Scientist: The starting design is a 79-residue minibinder against a polyketide cyclase from Chloroflexota, possibly just one domain of that protein.

The target sequence is MAIVEKTAKLDAPVEKTFNLITDLGRWPEWVPPLTNVANVSGSGMGSTYDWEFKLGHLPAFSGTGKVIEFAPNERFGVQTKGIPSKWLFKLTEQDSKVVIKGITVKVAHLLHRAT

The binder starts as MDFDFDFDEIVLMYSVFRSVENLADLVQGDPELVKKLKKEALEKLYEFYKAYFKGNKEKFSKLFLDELLGKDVTIYKVN

Here is the predicted structure of the unmutated complex.
Amino acid sequence: MAIVEKTAKLDAPVEKTFNLITDLGRWPEWVPPLTNVANVSGSGMGSTYDWEFKLGHLPAFSGTGKVIEFAPNERFGVQTKGIPSKWLFKLTEQDSKVVIKGITVKVAHLLHRAT
Amino acid sequence: MDFDFDFDEIVLMYSVFRSVENLADLVQGDPELVKKLKKEALEKLYEFYKAYFKGNKEKFSKLFLDELLGKDVTIYKVN
């Protein structure tokens, strides 16, 4: 299992940042390999969606995701199938700035899918 | 440090790193910059694909980790 934690300090309001992160339909605008998000169903915790992922000339992948953590303006998390992962966002205010603290990605072995 | 990340792990880790950077620029209202940066990240990921599968996997994993040093990013593997 691989974990990545990235911290960024943003000069922006917490609410604006949270609204962008939780707008799943916009994830393809800022998530590099993600080409589409569709069929968003529900709101907040337990919402589900479909995604498509493409890298260069390789065959596209697709899968599903679910919102597994939702605390307004504080935490947002999704868990995916197809390419198993968790994307967790934690927002805090510090020195009049938004700090995105700790994105943890749990990656299952994709070799099973490639066979 | 374990240098034996598989390519799916590399893609996800780099994507998270670049996504958080893109989000910062998007929140600040520069969507054209974000569009450019997303394209550059995709091109880099494809370079990683070629180097990983046509080059030396261990050497690539070390170079990938070095790319992230000093970027407020922490990477590790759990048993």

How does it sit?

Colleague: Its first helix lies against target strand residues V4, K6 and W87 and helical residues L20 and W30. Its second helix meets the target's loops around P32 and L55, and its tail pairs with the target's first strand. All structures and binding effects here are model predictions, and experiments might show something different.

Scientist: What does D4E+L12V do? Binder D4, in the opening loop, has no stable contact, while L12 in the first helix touches target I83, S85 and V107.

Colleague: Predicted binding is about the same. E4 also lacks a steady partner, and the shorter V12 meets target S85 and T104, so the pair of substitutions seems tolerated.

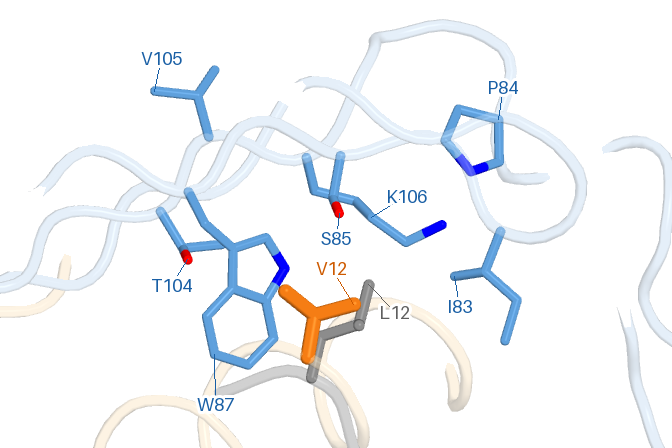
L12V near target I83, S85 and T104, with the old side chain gray, the new one orange and target residues blue. Each close-up shows one of several predicted models, with close polar atoms joined by dashes; the description keeps to bonds found in a majority of the models.

Scientist: And V16M? That first-helix valine rests against target V4 and W87.

Colleague: The modelled interaction hardly changes. Methionine leaves V4, keeps W87 and reaches target F89, G102, I103 and T104. There appears to be room here, but filling it brings no evident benefit.

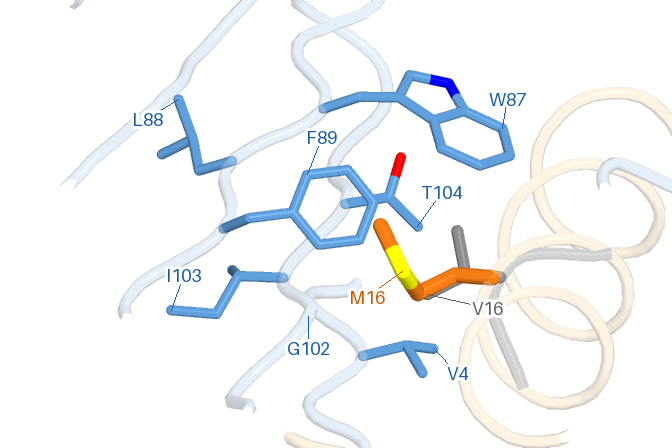
V16M with target V4, W87, F89 and T104.

Scientist: In the binder's strand, Y76 hydrogen-bonds backbone to backbone with target I3 and touches I3 and E5. What about Y76M?

Colleague: Neither a predicted gain nor a loss. The side-chain contacts go but the backbone bond stays, which suggests that strand pairing matters more than the ring.

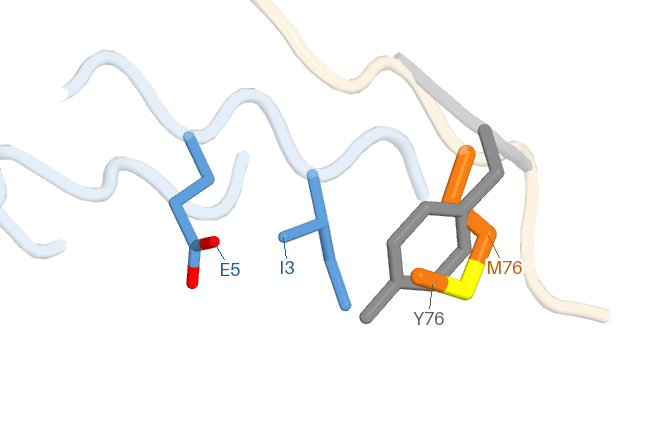
Y76M beside target I3 and E5.

Scientist: Binder V78, near the tail's end, has a backbone bond to target M1 and lies against M1 and I3. How does V78I fare?

Colleague: It is predicted to bind much as before. Isoleucine, another branched hydrophobic residue, keeps the same contacts.

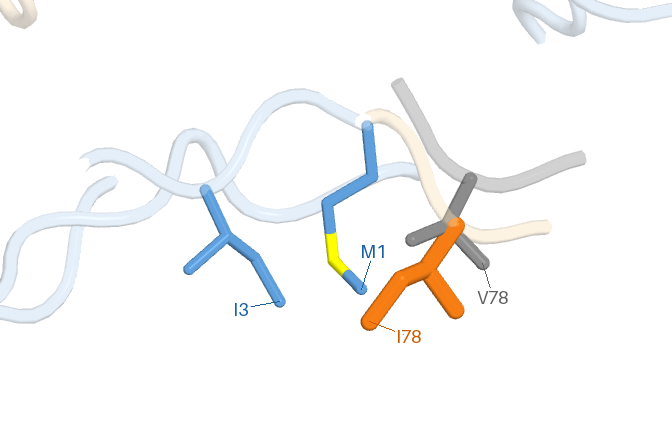
V78I beside target M1 and I3.

Scientist: Take V16I+L42I. Binder V16 touches target V4 and W87, and L42 in the second helix touches target P32 and P33.

Colleague: The prediction stays level. I16 adds target F89, G102 and T104, while I42 keeps both prolines. Again, wider contact at position 16 comes without a clear advantage.

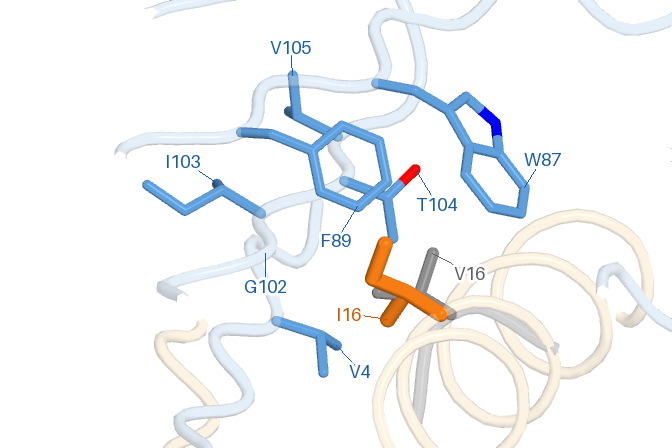
V16I among target V4, W87, F89 and T104.

Scientist: What of A24V+K38F? Binder A24, in the first helix, touches target L10. K38, in the second, touches target P32 and hydrogen-bonds to the backbone of P28 and L34.

Colleague: The modelled interaction gets stronger, and this variant becomes the baseline. V24 stays against L10. F38 gives up the hydrogen bonds and spreads over target P28, E29, W30, V31 and P32, while binder S15 gains a bond to P32's backbone. An aromatic ring plausibly suits that proline-rich surface, and valine may cover L10 better, but neither substitution can take the credit alone.

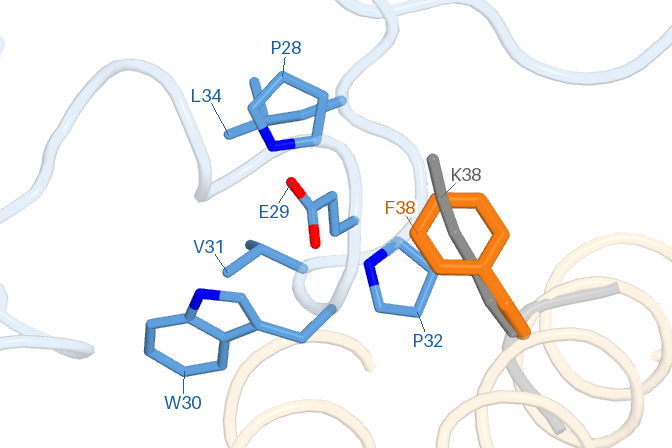
K38F beside target P28, E29, W30, V31, P32 and L34.

Scientist: How does V16M behave on this baseline, where the valine still meets target V4 and W87?

Colleague: There is again no appreciable predicted change. Methionine now keeps V4 as well as W87 and extends to target F89 and G102 through T104. The site seems permissive in both backgrounds.

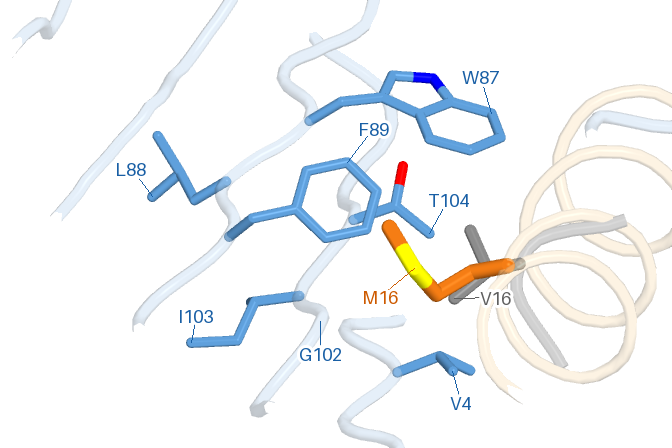
V16M with target V4, W87, F89 and I103.

Scientist: Binder D8, early in the first helix, now touches target L111. What happens with D8E?

Colleague: Computed binding holds steady. The longer glutamate meets target I83 and forms a salt bridge with K106. Such charge pairs often yield little because both partners must shed water, which may apply here.

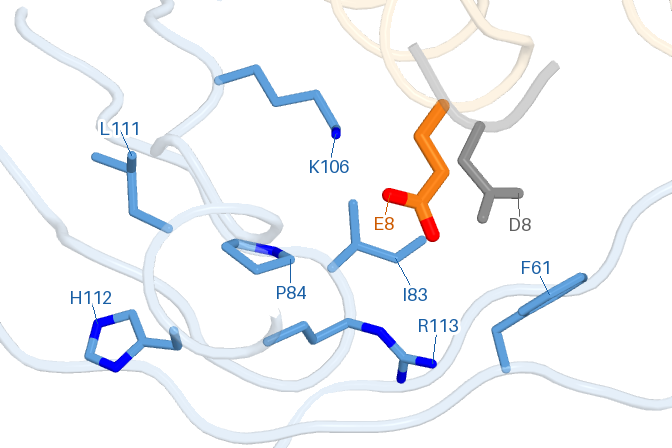
D8E near target I83, K106 and L111.

Scientist: And A41L+K77D? Binder A41, in the second helix, sits against target P32, and K77 in the strand only grazes target M1 and A2.

Colleague: That is a large predicted loss. L41 merely brushes P32, D77 brushes M1, and binder V34 loses target W30. Leucine may be too bulky for the helix to sit closely, or aspartate, a poor strand former, may unsettle the tail. The contacts don't decide between them.

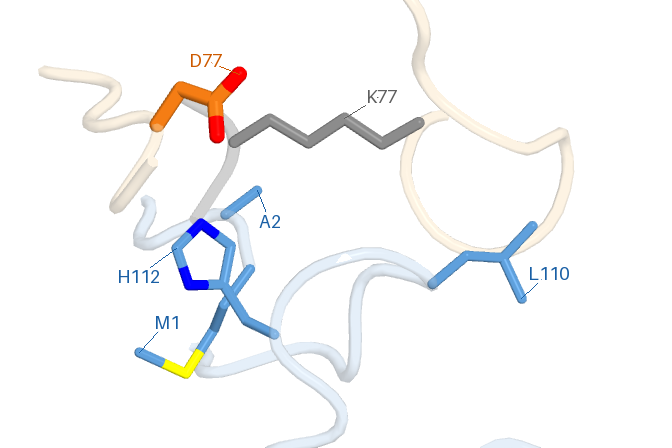
K77D near target M1, A2, L110 and H112.

Scientist: The binder's terminal residue, N79, has no lasting target contact. What does N79Y do?

Colleague: It leaves the modelled interaction about where it was. Tyrosine finds no steady partner either, so its ring probably has little to contribute.

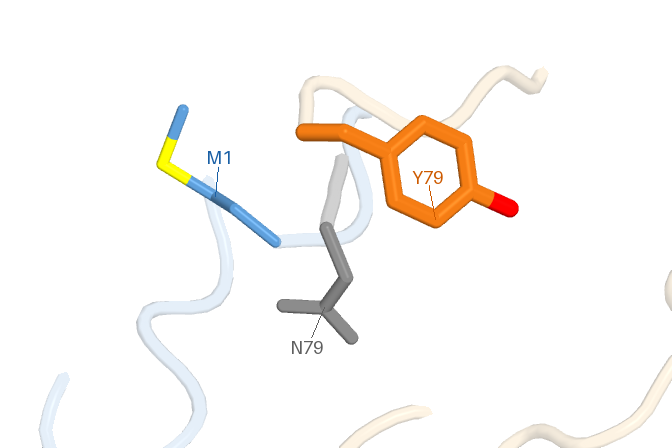
N79Y near target M1.

Scientist: What about V78I on the current baseline, with the valine still against target M1 and I3?

Colleague: The prediction is flat once more. Both contacts and the backbone bond to M1 persist, so the extra carbon appears unimportant.

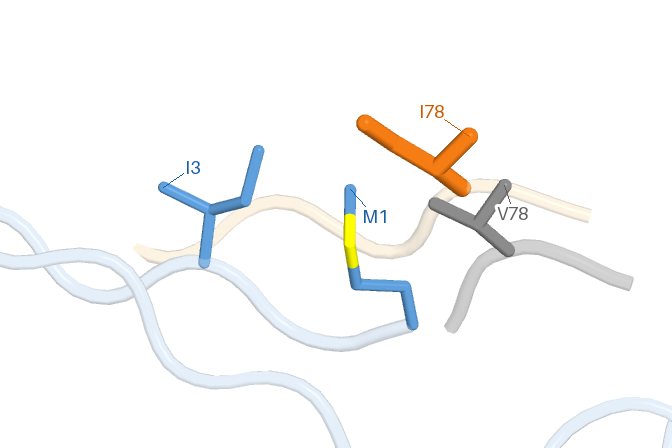
V78I with target M1 and I3.

Scientist: Consider Y49F+K71R. Binder Y49, in the second helix, touches target L58, and loop residue K71 has a backbone hydrogen bond to target K6.

Colleague: The modelled interaction gets weaker, although F49 and R71 keep those contacts. Binder D72 loses its backbone bond to target T7, but that also happens with N79Y at no clear cost. The contacts leave this result unexplained.

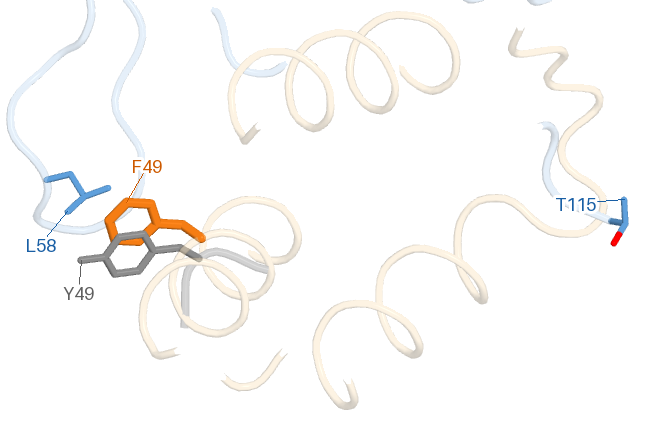
Y49F near target L58 and T115.

Scientist: How about V16F+F38K? Binder V16 touches target V4 and W87, and F38 covers the target from P28 to P32.

Colleague: Predicted binding is roughly unchanged. F16 adds target F89 and G102 through T104, and the restored K38 regains its bonds to the backbone of P28 and L34. F16 may offset the loss of F38, or V24 may account for much of the earlier predicted gain. The baseline keeps V16 and F38.

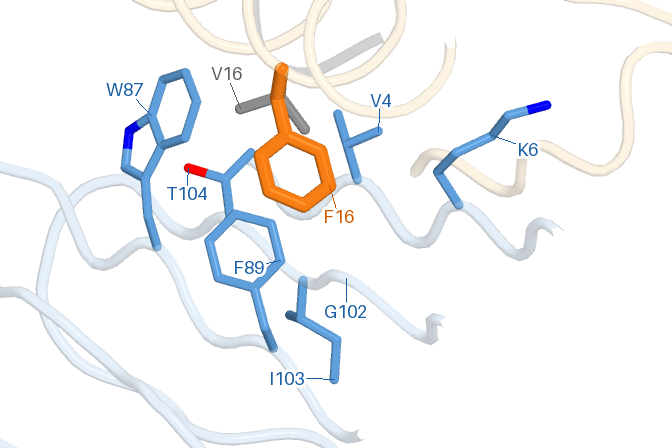
V16F among target V4, W87, F89 and T104.

Scientist: And F38D+L42F? Binder F38 spans that same stretch, while L42 now touches just target P33.

Colleague: A predicted loss. D38 retains only P32, though F42 meets target P32, P33 and T35. Aspartate offers neither phenylalanine's broad surface nor lysine's ability to donate bonds to backbone carbonyls, and it may repel target E29. The bulkier F42 could also be responsible.

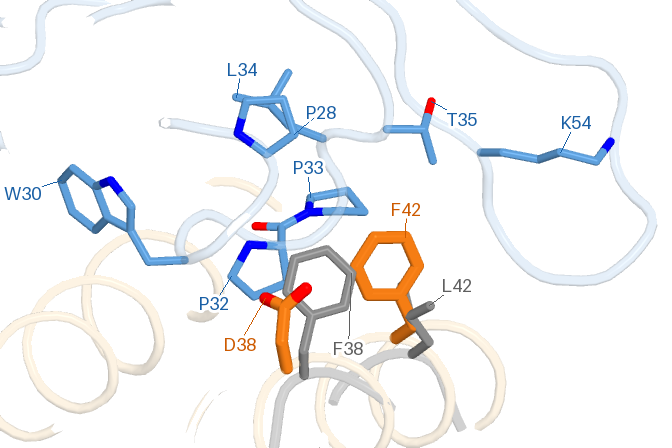
F38D+L42F near target P28, W30, P32, P33 and T35.

Scientist: What comes of L23Q+Y49M? Binder L23, in the first helix, nestles against target L20, I21 and W30, and Y49 touches target L58.

Colleague: The modelled interaction gets much weaker, and the binder has no reliable placement, so the new contacts are unknown. A polar glutamine in that hydrophobic cluster is a likely cause. Still, both variants that replace Y49 show predicted losses, so it may matter too.

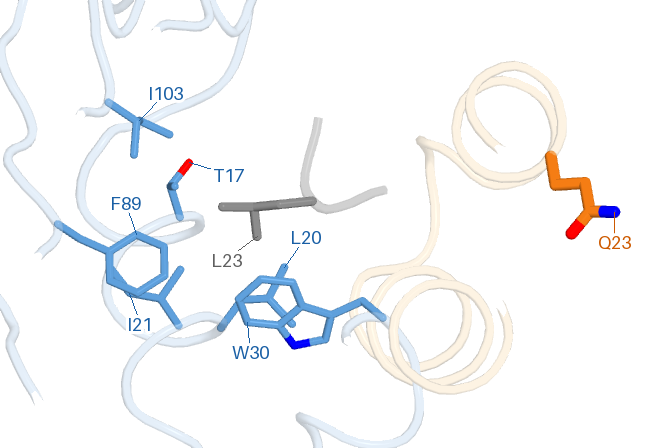
L23Q near target L20, I21 and W30, with the variant laid onto the earlier design's pose.

Scientist: Binder V24 lies against target L10, and V73, just before the binder's strand, against target K6. What does V24S+V73A give?

Colleague: Predicted binding weakens. S24 only skims L10, A73 only skims target E5 and K6, and binder Q28 loses its bond to target D11's backbone. Lost hydrophobic coverage is a reasonable explanation, though the two effects can't be separated.

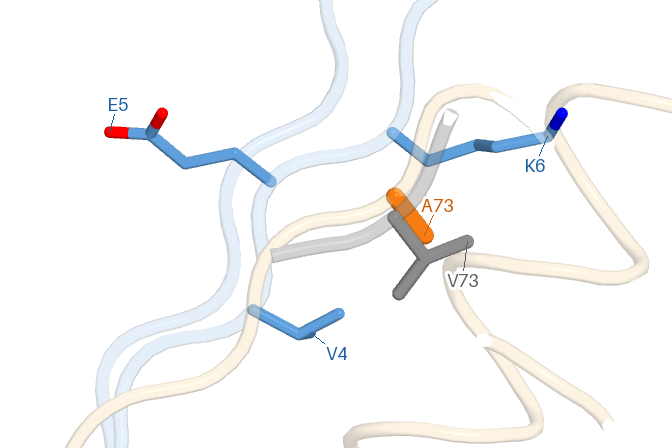
V73A beside target V4, E5 and K6.

Scientist: And F5M? That phenylalanine, in the binder's opening loop, touches target A2.

Colleague: It brings a predicted gain and becomes the baseline. M5 itself has no steady target contact. Binder E21 now touches target K6 and binder D72 forms a salt bridge with it, while the backbone bonds from binder K71 and D72 disappear. Removing the ring may let the binder settle differently, but the contacts offer no direct explanation.

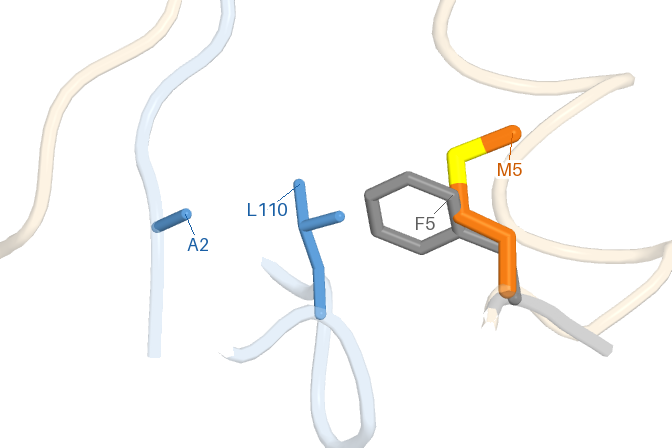
F5M near target A2 and L110.

Scientist: Which design comes out best overall?

Colleague: The one carrying F5M+A24V+K38F, which has a confidently modelled interface and stronger predicted binding than the start.

Its sequence is MDFDMDFDEIVLMYSVFRSVENLVDLVQGDPELVKKLFKEALEKLYEFYKAYFKGNKEKFSKLFLDELLGKDVTIYKVN

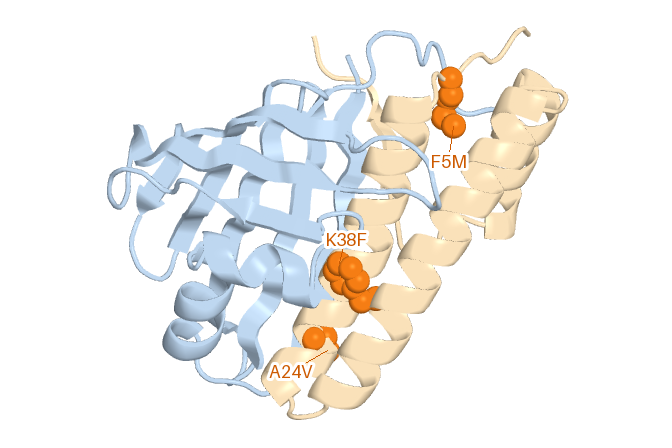
The whole final complex, with the target pale blue, the binder pale orange and side chains that differ from the start as orange spheres.

Scientist: So what does this target want from a binder?

Colleague: The predictions favor a hydrophobic first helix, with binder L23 against target L20, I21 and W30, and valine at 24 against target L10. Position 16, facing target W87, accepts hydrophobic side chains from valine to phenylalanine. In the second helix they favor a small residue at 41, tyrosine at 49, and phenylalanine at 38 over the target's P28 to P32, although lysine serves alongside F16. The tail should keep its backbone pairing with target M1, I3 and E5, where binder positions 76 and 78 tolerate some hydrophobic swaps. Methionine is preferred to phenylalanine at 5.

The predictions caution against polar residues at binder 23 and 24, aspartate at 38 or 77, added bulk at 41 or 42, arginine at 71 and trimming V73. Each of those warnings comes from paired substitutions, so the individual blame is uncertain.